The target was a copper-binding protein, with this sequence: MKLRYSFCVSLLVCLLASQWVAADDITRRATRLEPLELNAADGFSIKRYELEAGVYYRWRIQSDGLEEYKLLAPDFFRESWIDQVVVEGLEVKPMGLHAVEFDRSGQMDVWFVTIRPGTYPFYIEGLERQGFSGEFVVK

The starting binder was a nanobody, numbered sequentially along its chain: QVQLQESGGGLVQPGGSLRLSCAASGDISNVILRGWYRQSPGKQRELVATIVGEDTAFHVYSVKGRFTISRENAKNAWYLQMNSLKPEDTGVYYCHALDYDNEQSWGQGTQVTVSS

Predicted complex (target, then binder):
């Protein structure tokens, strides 16, 4: 009997924490893209993102650590504004990006605003034919 | 919320110049984009130029070299200097803002007419 009521109280607390997190997102509500997973066996988890111009996005990129991955999207980065790159909670405020590189397992969040419409490739250098080729479509 | 008001539109001959002004008021602390769009007759509204972040300017290629976007730092205003105007530049010009919450704000528009 006590364990069942303790479970119900824990569920309620989780729901309240969920609502609290949603309220804290009001000032920084970038559209969160589906995370890009870098998997040595499967390549990119997502090969096409359809975006709207003039929108603030967060792009999460996650490496399995089984290859060295140099991710390039030079035309996309040139035609967008890169607000920040976040690694381990540390924020880098770049004047632009050429590449992001994973030498081991880990995660990077790229926060950006799309500016010019167009279709822009993204790829892993040297691994394009192994499933590491994709595109942003910005409309 | 951010409120925007345009001024400076009008009738001008080809080759002429106009300077549009956008005055912003309200909660401007989180604005990312400060820009200008236009809507030509029979077309959808399109980007002309925008300032991103602190001072990074983007211009569409059809106006590059002719139009210059600028802002006044301590003031809540940005401008579009339009030189070498062509009949194709005719349309309603809207100032535009985007904030970190993905909320867009638009002015009511100012008419620009380029004709002989």
């Amino acid at each position: 009997m006590k364990l069942r009521y303790s479970f119900c109280v824990s569920l309620l607390v989780c729901l309240l924490a969920s609502q609290w997190v949603a309220a804290d997102d009001i000032t920084r509500r970038a559209t969160r893209l589906e995370p890009l997973e870098l998997n040595a066996a499967d390549g990119f988890s997502i090969k096409r993102y359809e975006l709207e111009a003039g929108v603030y996005y967060r792009w999460r990129i996650q490496s399995d650590g089984l290859e060295e991955y140099k991710l390039l999207a030079p035309d996309f980065f040139r035609e967008s504004w890169i607000d920040q790159v976040v690694v381990e909670g540390l924020e880098v405020k770049p004047m632009g990006l050429h590449a992001v590189e994973f030498d081991r397992s880990g995660q990077m969040d790229v926060w950006f605003v799309t500016i010019r419409p167009g279709t822009y490739p993204f790829y892993i250098e040297g691994l394009e034919r192994q499933g590491f080729s994709g595109e942003f479509v910005v409309k | 919320q951010v409120q925007l008001q345009e001024s400076g539109g009008g009738l001008v001959q080809p080759g002429g110049s106009l300077r549009l002004s956008c005055a912003a008021s309200g909660d401007i602390s989180n604005v990312i984009l400060r820009g200008w769009y236009r809507q030509s007759p029979g077309k959808q509204r399109e980007l002309v130029a925008t300032i991103v972040g602190e001072d990074t300017a983007f211009h569409v290629y059809s106006v590059k070299g002719r139009f210059t976007i600028s802002r006044e730092n301590a003031k809540n205003a940005w401008y579009l200097q339009m030189n070498s105007l062509k009949p194709e530049d005719t349309g309603v010009y809207y100032c535009h803002a985007l904030d970190y919450d993905n909320e867009q704000s638009w002015g009511q528009g100012t008419q620009v007419t380029v004709s002989s």

Every structure and binding effect described here came from computational prediction, and none was measured.

With Gly53Ala in CDR2 and Asp101Tyr in CDR3, the binder's predicted affinity rose above that of the starting design. Gly53 had only grazed the target's Trp81, and alanine's methyl group now rested against it. Asp101 had hardly engaged the target, whereas tyrosine lay against the target's Ile26 and Thr27 and hydrogen-bonded to the Ile26 backbone. These gains apparently outweighed the losses, which included a hydrogen bond from binder Asn102 to target Arg29. Both edits were carried forward.

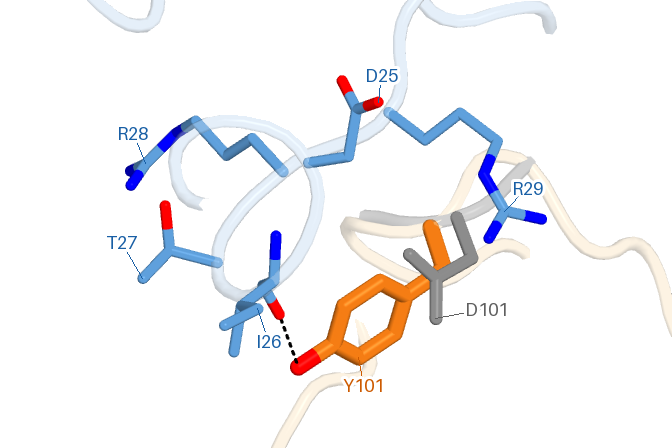
Asp101Tyr near the target's Ile26, Thr27 and Arg29, with the old side chain gray, the new one orange and target residues blue. In every panel, a dashed line is a polar contact in that particular model; only those that persist from model to model count as bonds in the text.

Next came Leu33Tyr in CDR1 and Tyr100Phe in CDR3, and in the predictions this binder badly underperformed the best design so far. Leu33 had sat against the target's Gly54, Val113 and Ile115, and Tyr100 against its Arg28, Tyr56 and Trp81. No reliable pose emerged, so crowding at position 33 and the missing hydroxyl at 100 both remained possible causes.

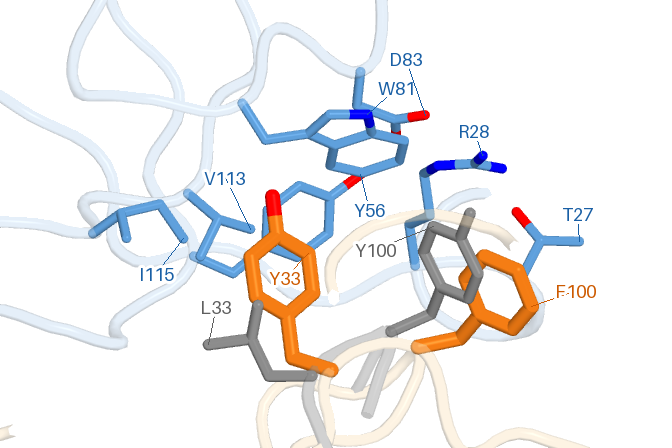
Tyr100Phe and Leu33Tyr overlaid on the earlier pose, near target Tyr56, Trp81, Val113 and Ile115.

The complex bearing Thr50Ser in CDR2 and Tyr101Lys was likely about as tight as with the best design so far. Serine, a methyl group shorter, kept only a faint contact with the target's Ile115. Lysine gave up tyrosine's packing and hydrogen bond at the target's Ile26. The contacts did not explain why these losses cost so little, and neither edit was kept.

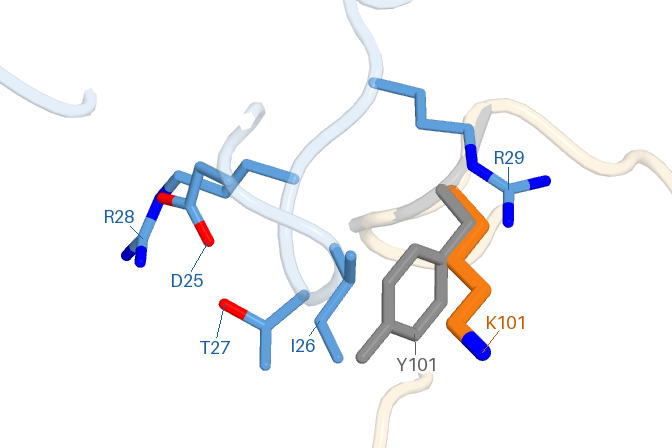
Tyr101Lys beside target Ile26, Thr27 and Arg29.

In terms of predicted binding, Tyr101Ile with Asn102Trp, both in CDR3, was a large step backward and left the pose uncertain. Asn102 had hydrogen-bonded to the target's Thr31 and the backbone of its Tyr56. A bulky indole could hardly reproduce a small amide's geometry, though isoleucine also removed tyrosine's hydrogen-bonding group.

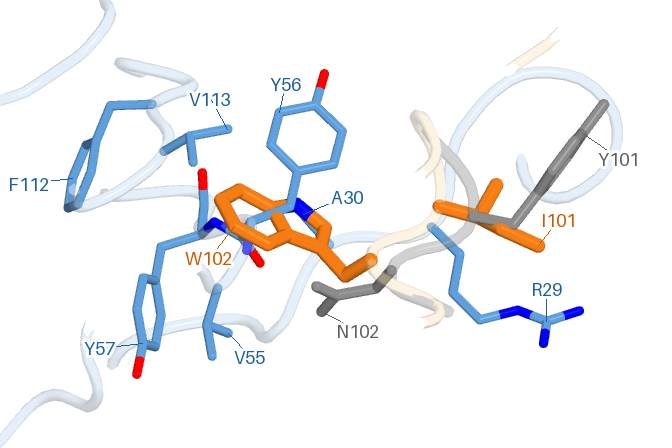
Asn102Trp and Tyr101Ile overlaid on the earlier pose, near target Arg29, Ala30 and Tyr56.

With Ala53Gly and Tyr100Arg, affinity probably rose above that of the best design so far. The restored glycine again only brushed the target's Trp81. Arginine gave up tyrosine's contact with that ring but still lay against the target's Tyr56, and it formed a salt bridge with Asp83. Its backbone hydrogen bond moved from target Arg29 to Ala30, while binder Tyr101 gained a hydrogen bond to Arg29.

The new positive charge also sat near the target's Arg29 and Lys93, so the salt bridge and rearranged loop plausibly outweighed some repulsion. Both edits were carried forward.

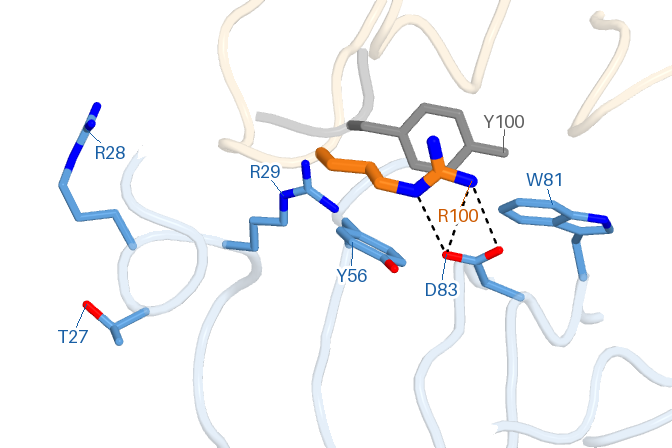
Tyr100Arg among target Arg29, Tyr56, Trp81 and Asp83.

Given Leu33Asp and Thr50Leu, the binder was predicted to do far worse than the best design so far, with no dependable pose. Both original residues had touched the target's Ile115. Aspartate would bring a charge to a hydrophobic patch, and leucine would need more room than threonine, so either could have been responsible.

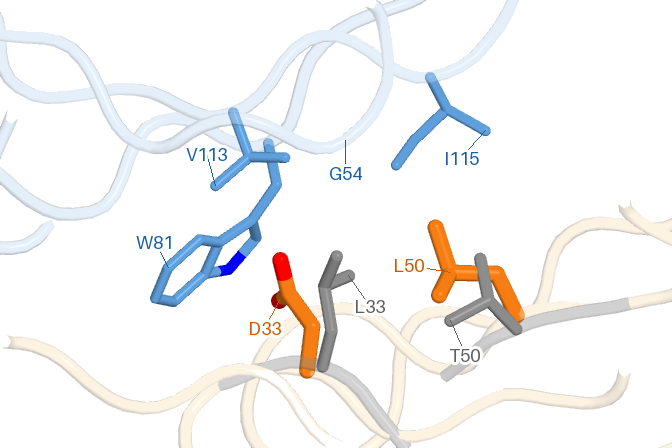
Leu33Asp and Thr50Leu overlaid on the earlier pose, near target Val113 and Ile115.

The complex carrying Leu98Trp and Tyr101Lys, both in CDR3, was likely much looser than with the best design so far. Leu98 had skimmed the target's Gly54, Val55 and Tyr56, but tryptophan met its Trp81 and Ile115 in a different pose. Lysine made no lasting contact, where Tyr101 had hydrogen-bonded to target Asp24 and Arg29. Lysine's earlier tolerance cast suspicion on tryptophan, although the loop had changed since then.

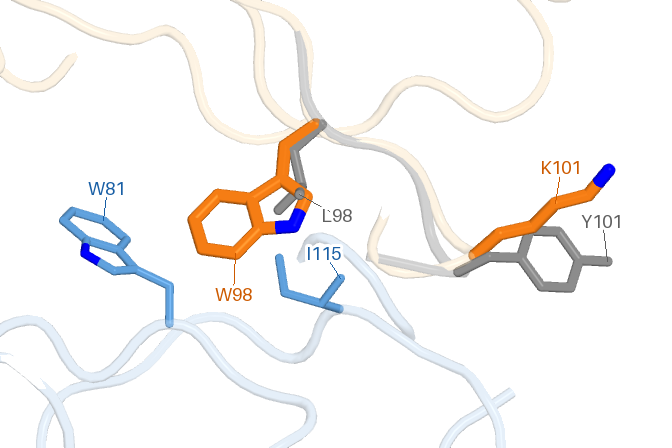
Tyr101Lys and Leu98Trp with target Trp81 and Ile115, the old binder overlaid on the new pose.

For modelled binding, Leu33Pro with His59Phe in CDR2 was a major setback, and the binder could not be placed reliably. Proline would shorten the side chain facing the target's Val113 and Ile115 and constrain CDR1. His59 had bonded to the target's Arg116 through backbone, which phenylalanine could in principle preserve, making proline the likelier culprit.

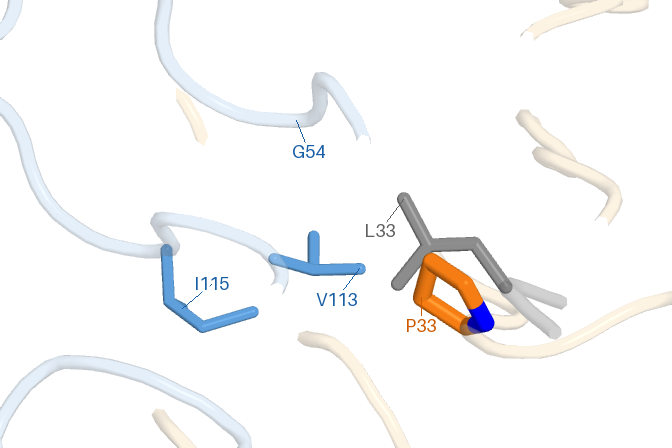
Leu33Pro beside target Gly54, Val113 and Ile115.

With Ile32Gly and Leu33Phe, neighbors in CDR1, affinity probably sank far below that of the best design so far. Glycine removed the side chain that had covered the target's Tyr56 and Trp81, while phenylalanine put a rigid ring where leucine had fitted. Without a trustworthy pose, the two effects could not be separated.

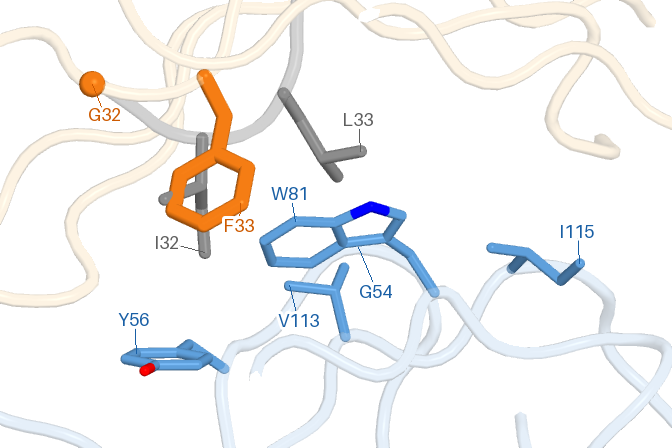
Leu33Phe and Ile32Gly near target Tyr56, Trp81, Val113 and Ile115.

When Leu98Ile and Asn102Tyr were assessed, the binder fell well short of the best design so far in the predictions, and its pose was unresolved. Isoleucine moved a branch point in a residue that made little contact. The more drastic edit was tyrosine, which probably could not replace asparagine's short hydrogen bonds to the target's Thr31 and Tyr56.

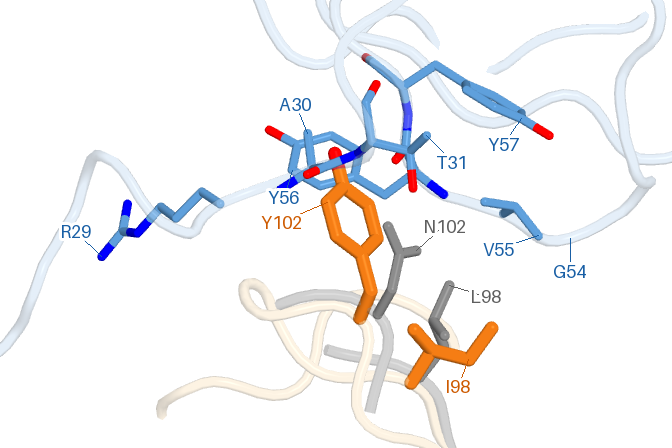
Asn102Tyr and Leu98Ile overlaid on the earlier pose, near target Thr31, Val55 and Tyr56.

The complex with Leu33Phe and, in CDR2, Phe58Leu was likely far looser than with the best design so far. Phe58 had leaned on the target's Glu79 and Ile115, and Leu33 on the same isoleucine. No convincing pose was found, suggesting that side-chain shape mattered here, since both replacements were still hydrophobic.

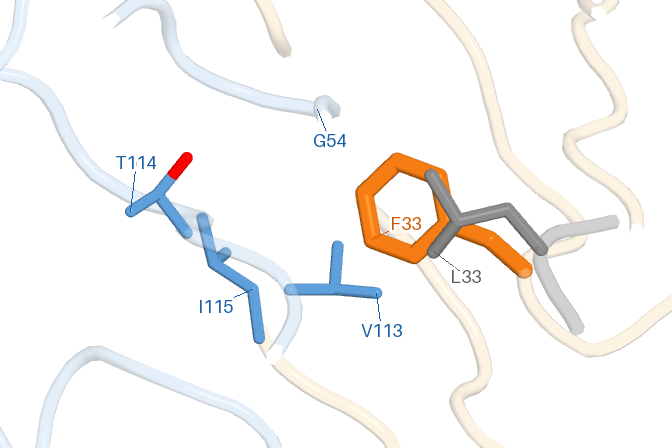
Leu33Phe beside target Gly54, Val113 and Ile115.

In terms of computed binding, Leu33Met with Asn102Gly was a large loss. Methionine retained contact with the target's Gly54 but not with Val113 or Ile115. Glycine lost asparagine's hydrogen bonds to target Thr31 and Tyr56 and merely grazed Ala30. Binder Thr50 also came away from Ile115, so both the hydrophobic and the polar contacts had thinned.

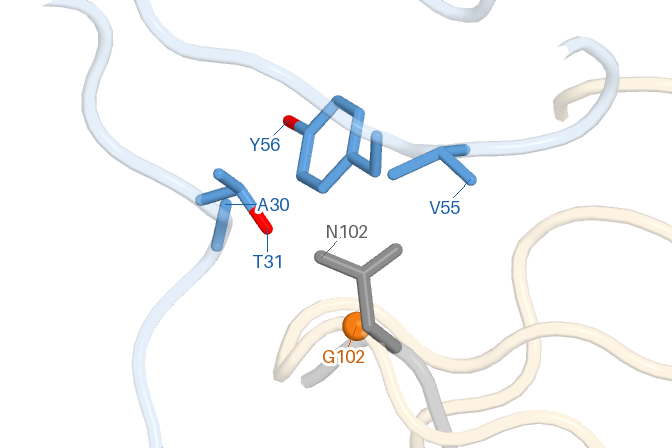
Asn102Gly near target Ala30, Thr31 and Tyr56.

With Thr50Asn and Asn102Asp, predicted affinity dropped far below that of the best design so far, and the pose was uncertain. Asparagine put a more polar group beside the target's Ile115. Aspartate kept the shape of Asn102 but added a charge and could not donate hydrogen bonds, which may have mattered beside the target's Tyr56 backbone.

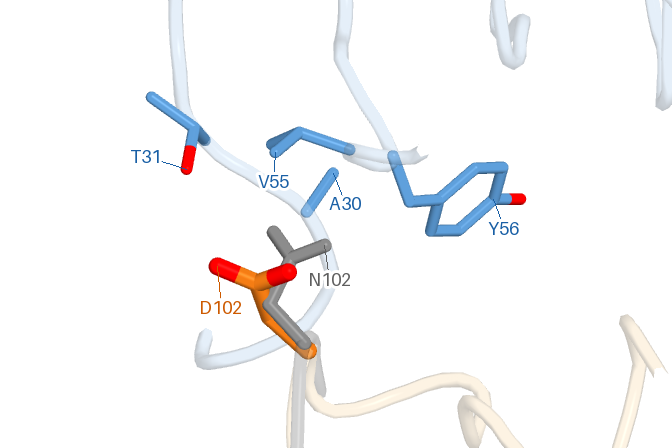
Asn102Asp overlaid on the earlier pose, near target Thr31 and Tyr56.

Carrying Arg100Phe and Asn102Gly, the binder was expected to perform much worse than the best design so far. No credible pose was obtained. Phenylalanine could not form a salt bridge with the target's Asp83, and glycine had no amide to offer its Thr31, so CDR3 had presumably lost two polar anchors together.

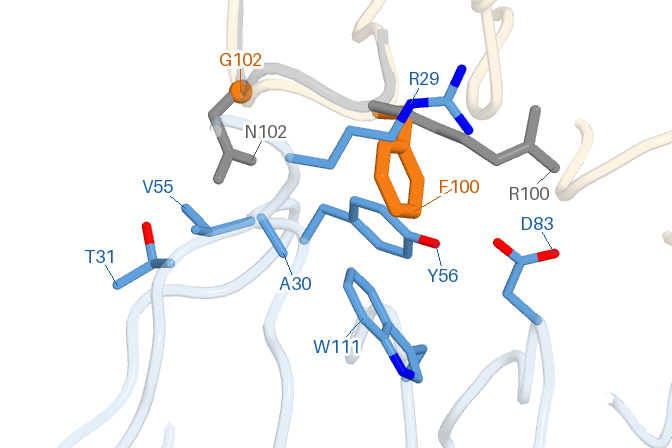
Arg100Phe and Asn102Gly overlaid on the earlier pose, near target Thr31, Tyr56 and Asp83.

The complex bearing Ile32Val and Arg100Ser was likely much weaker than with the best design so far. Valine still reached the target's Trp81, but neither new residue rested on its Tyr56. Serine hydrogen-bonded to the backbone of target Thr27 and Arg29, but the Asp83 salt bridge was gone. Those bonds, and relief from nearby positive charge, apparently could not make up the difference.

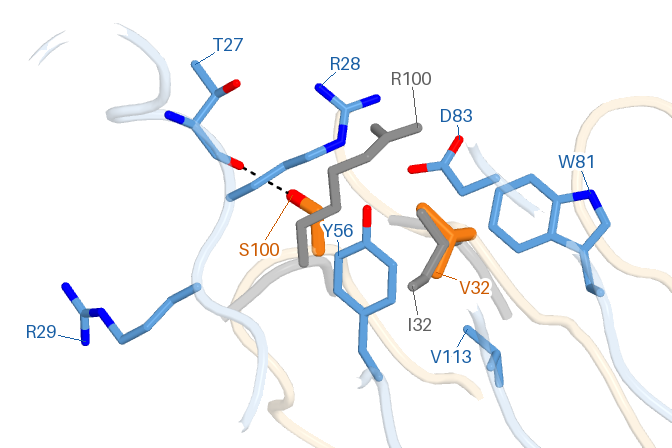
Arg100Ser and Ile32Val near target Thr27, Tyr56, Trp81 and Asp83.

For predicted binding, Thr50Leu with His59Gln was a large step backward from the best design so far. Leucine still touched the target's Ile115, and glutamine kept the backbone hydrogen bond to its Arg116. However, the pose shifted, and binder Arg100 and Tyr101 each lost an interaction with target Arg29. The larger leucine may have displaced the binder, though the local contacts did not establish that.

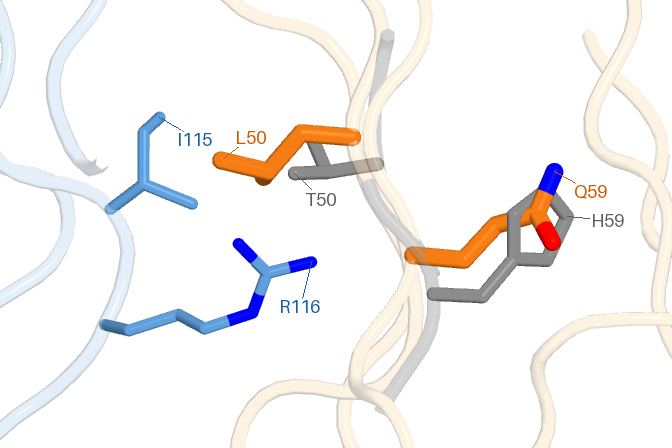
Thr50Leu and His59Gln beside target Ile115 and Arg116.

The best design overall therefore carried Tyr100Arg and Asp101Tyr, with position 53 back to glycine. It had a confidently modelled interface and was predicted to bind far better than the starting nanobody.

Its sequence was: QVQLQESGGGLVQPGGSLRLSCAASGDISNVILRGWYRQSPGKQRELVATIVGEDTAFHVYSVKGRFTISRENAKNAWYLQMNSLKPEDTGVYYCHALDRYNEQSWGQGTQVTVSS

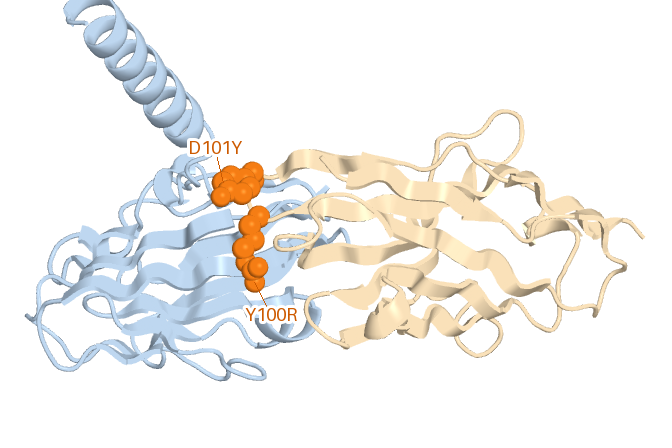
The final complex, with the target pale blue, the binder pale orange and side chains that differ from the start as orange spheres.

What the predictions favored against this target was a closely fitted hydrophobic surface alongside a polar CDR3. Binder Ile32 covered the target's Tyr56 and Trp81, while Leu33, Thr50, Val52 and Phe58 gathered around its Ile115. Leucine suited position 33, where every design with an aromatic, charged, cyclic or unbranched replacement fared much worse. Position 50 seemed to need a small residue, with serine tolerated. Binder His59 and Tyr61 held the target's Arg116.

In CDR3, the predictions favored a long, positive side chain at 100 to reach the target's Asp83, and a small, neutral amide at 102 for its Thr31 and Tyr56 backbone. Tyrosine at 101 offered both packing and hydrogen bonding along the target's stretch from Asp24 to Arg29, although lysine was tolerated there once.

The changes to avoid were replacing Leu33 or Asn102, shrinking Ile32, enlarging residues 50 or 98, and giving up the Asp83 salt bridge. Because edits always came in pairs, these remained inferences about individual positions, best supported at 33 and 102.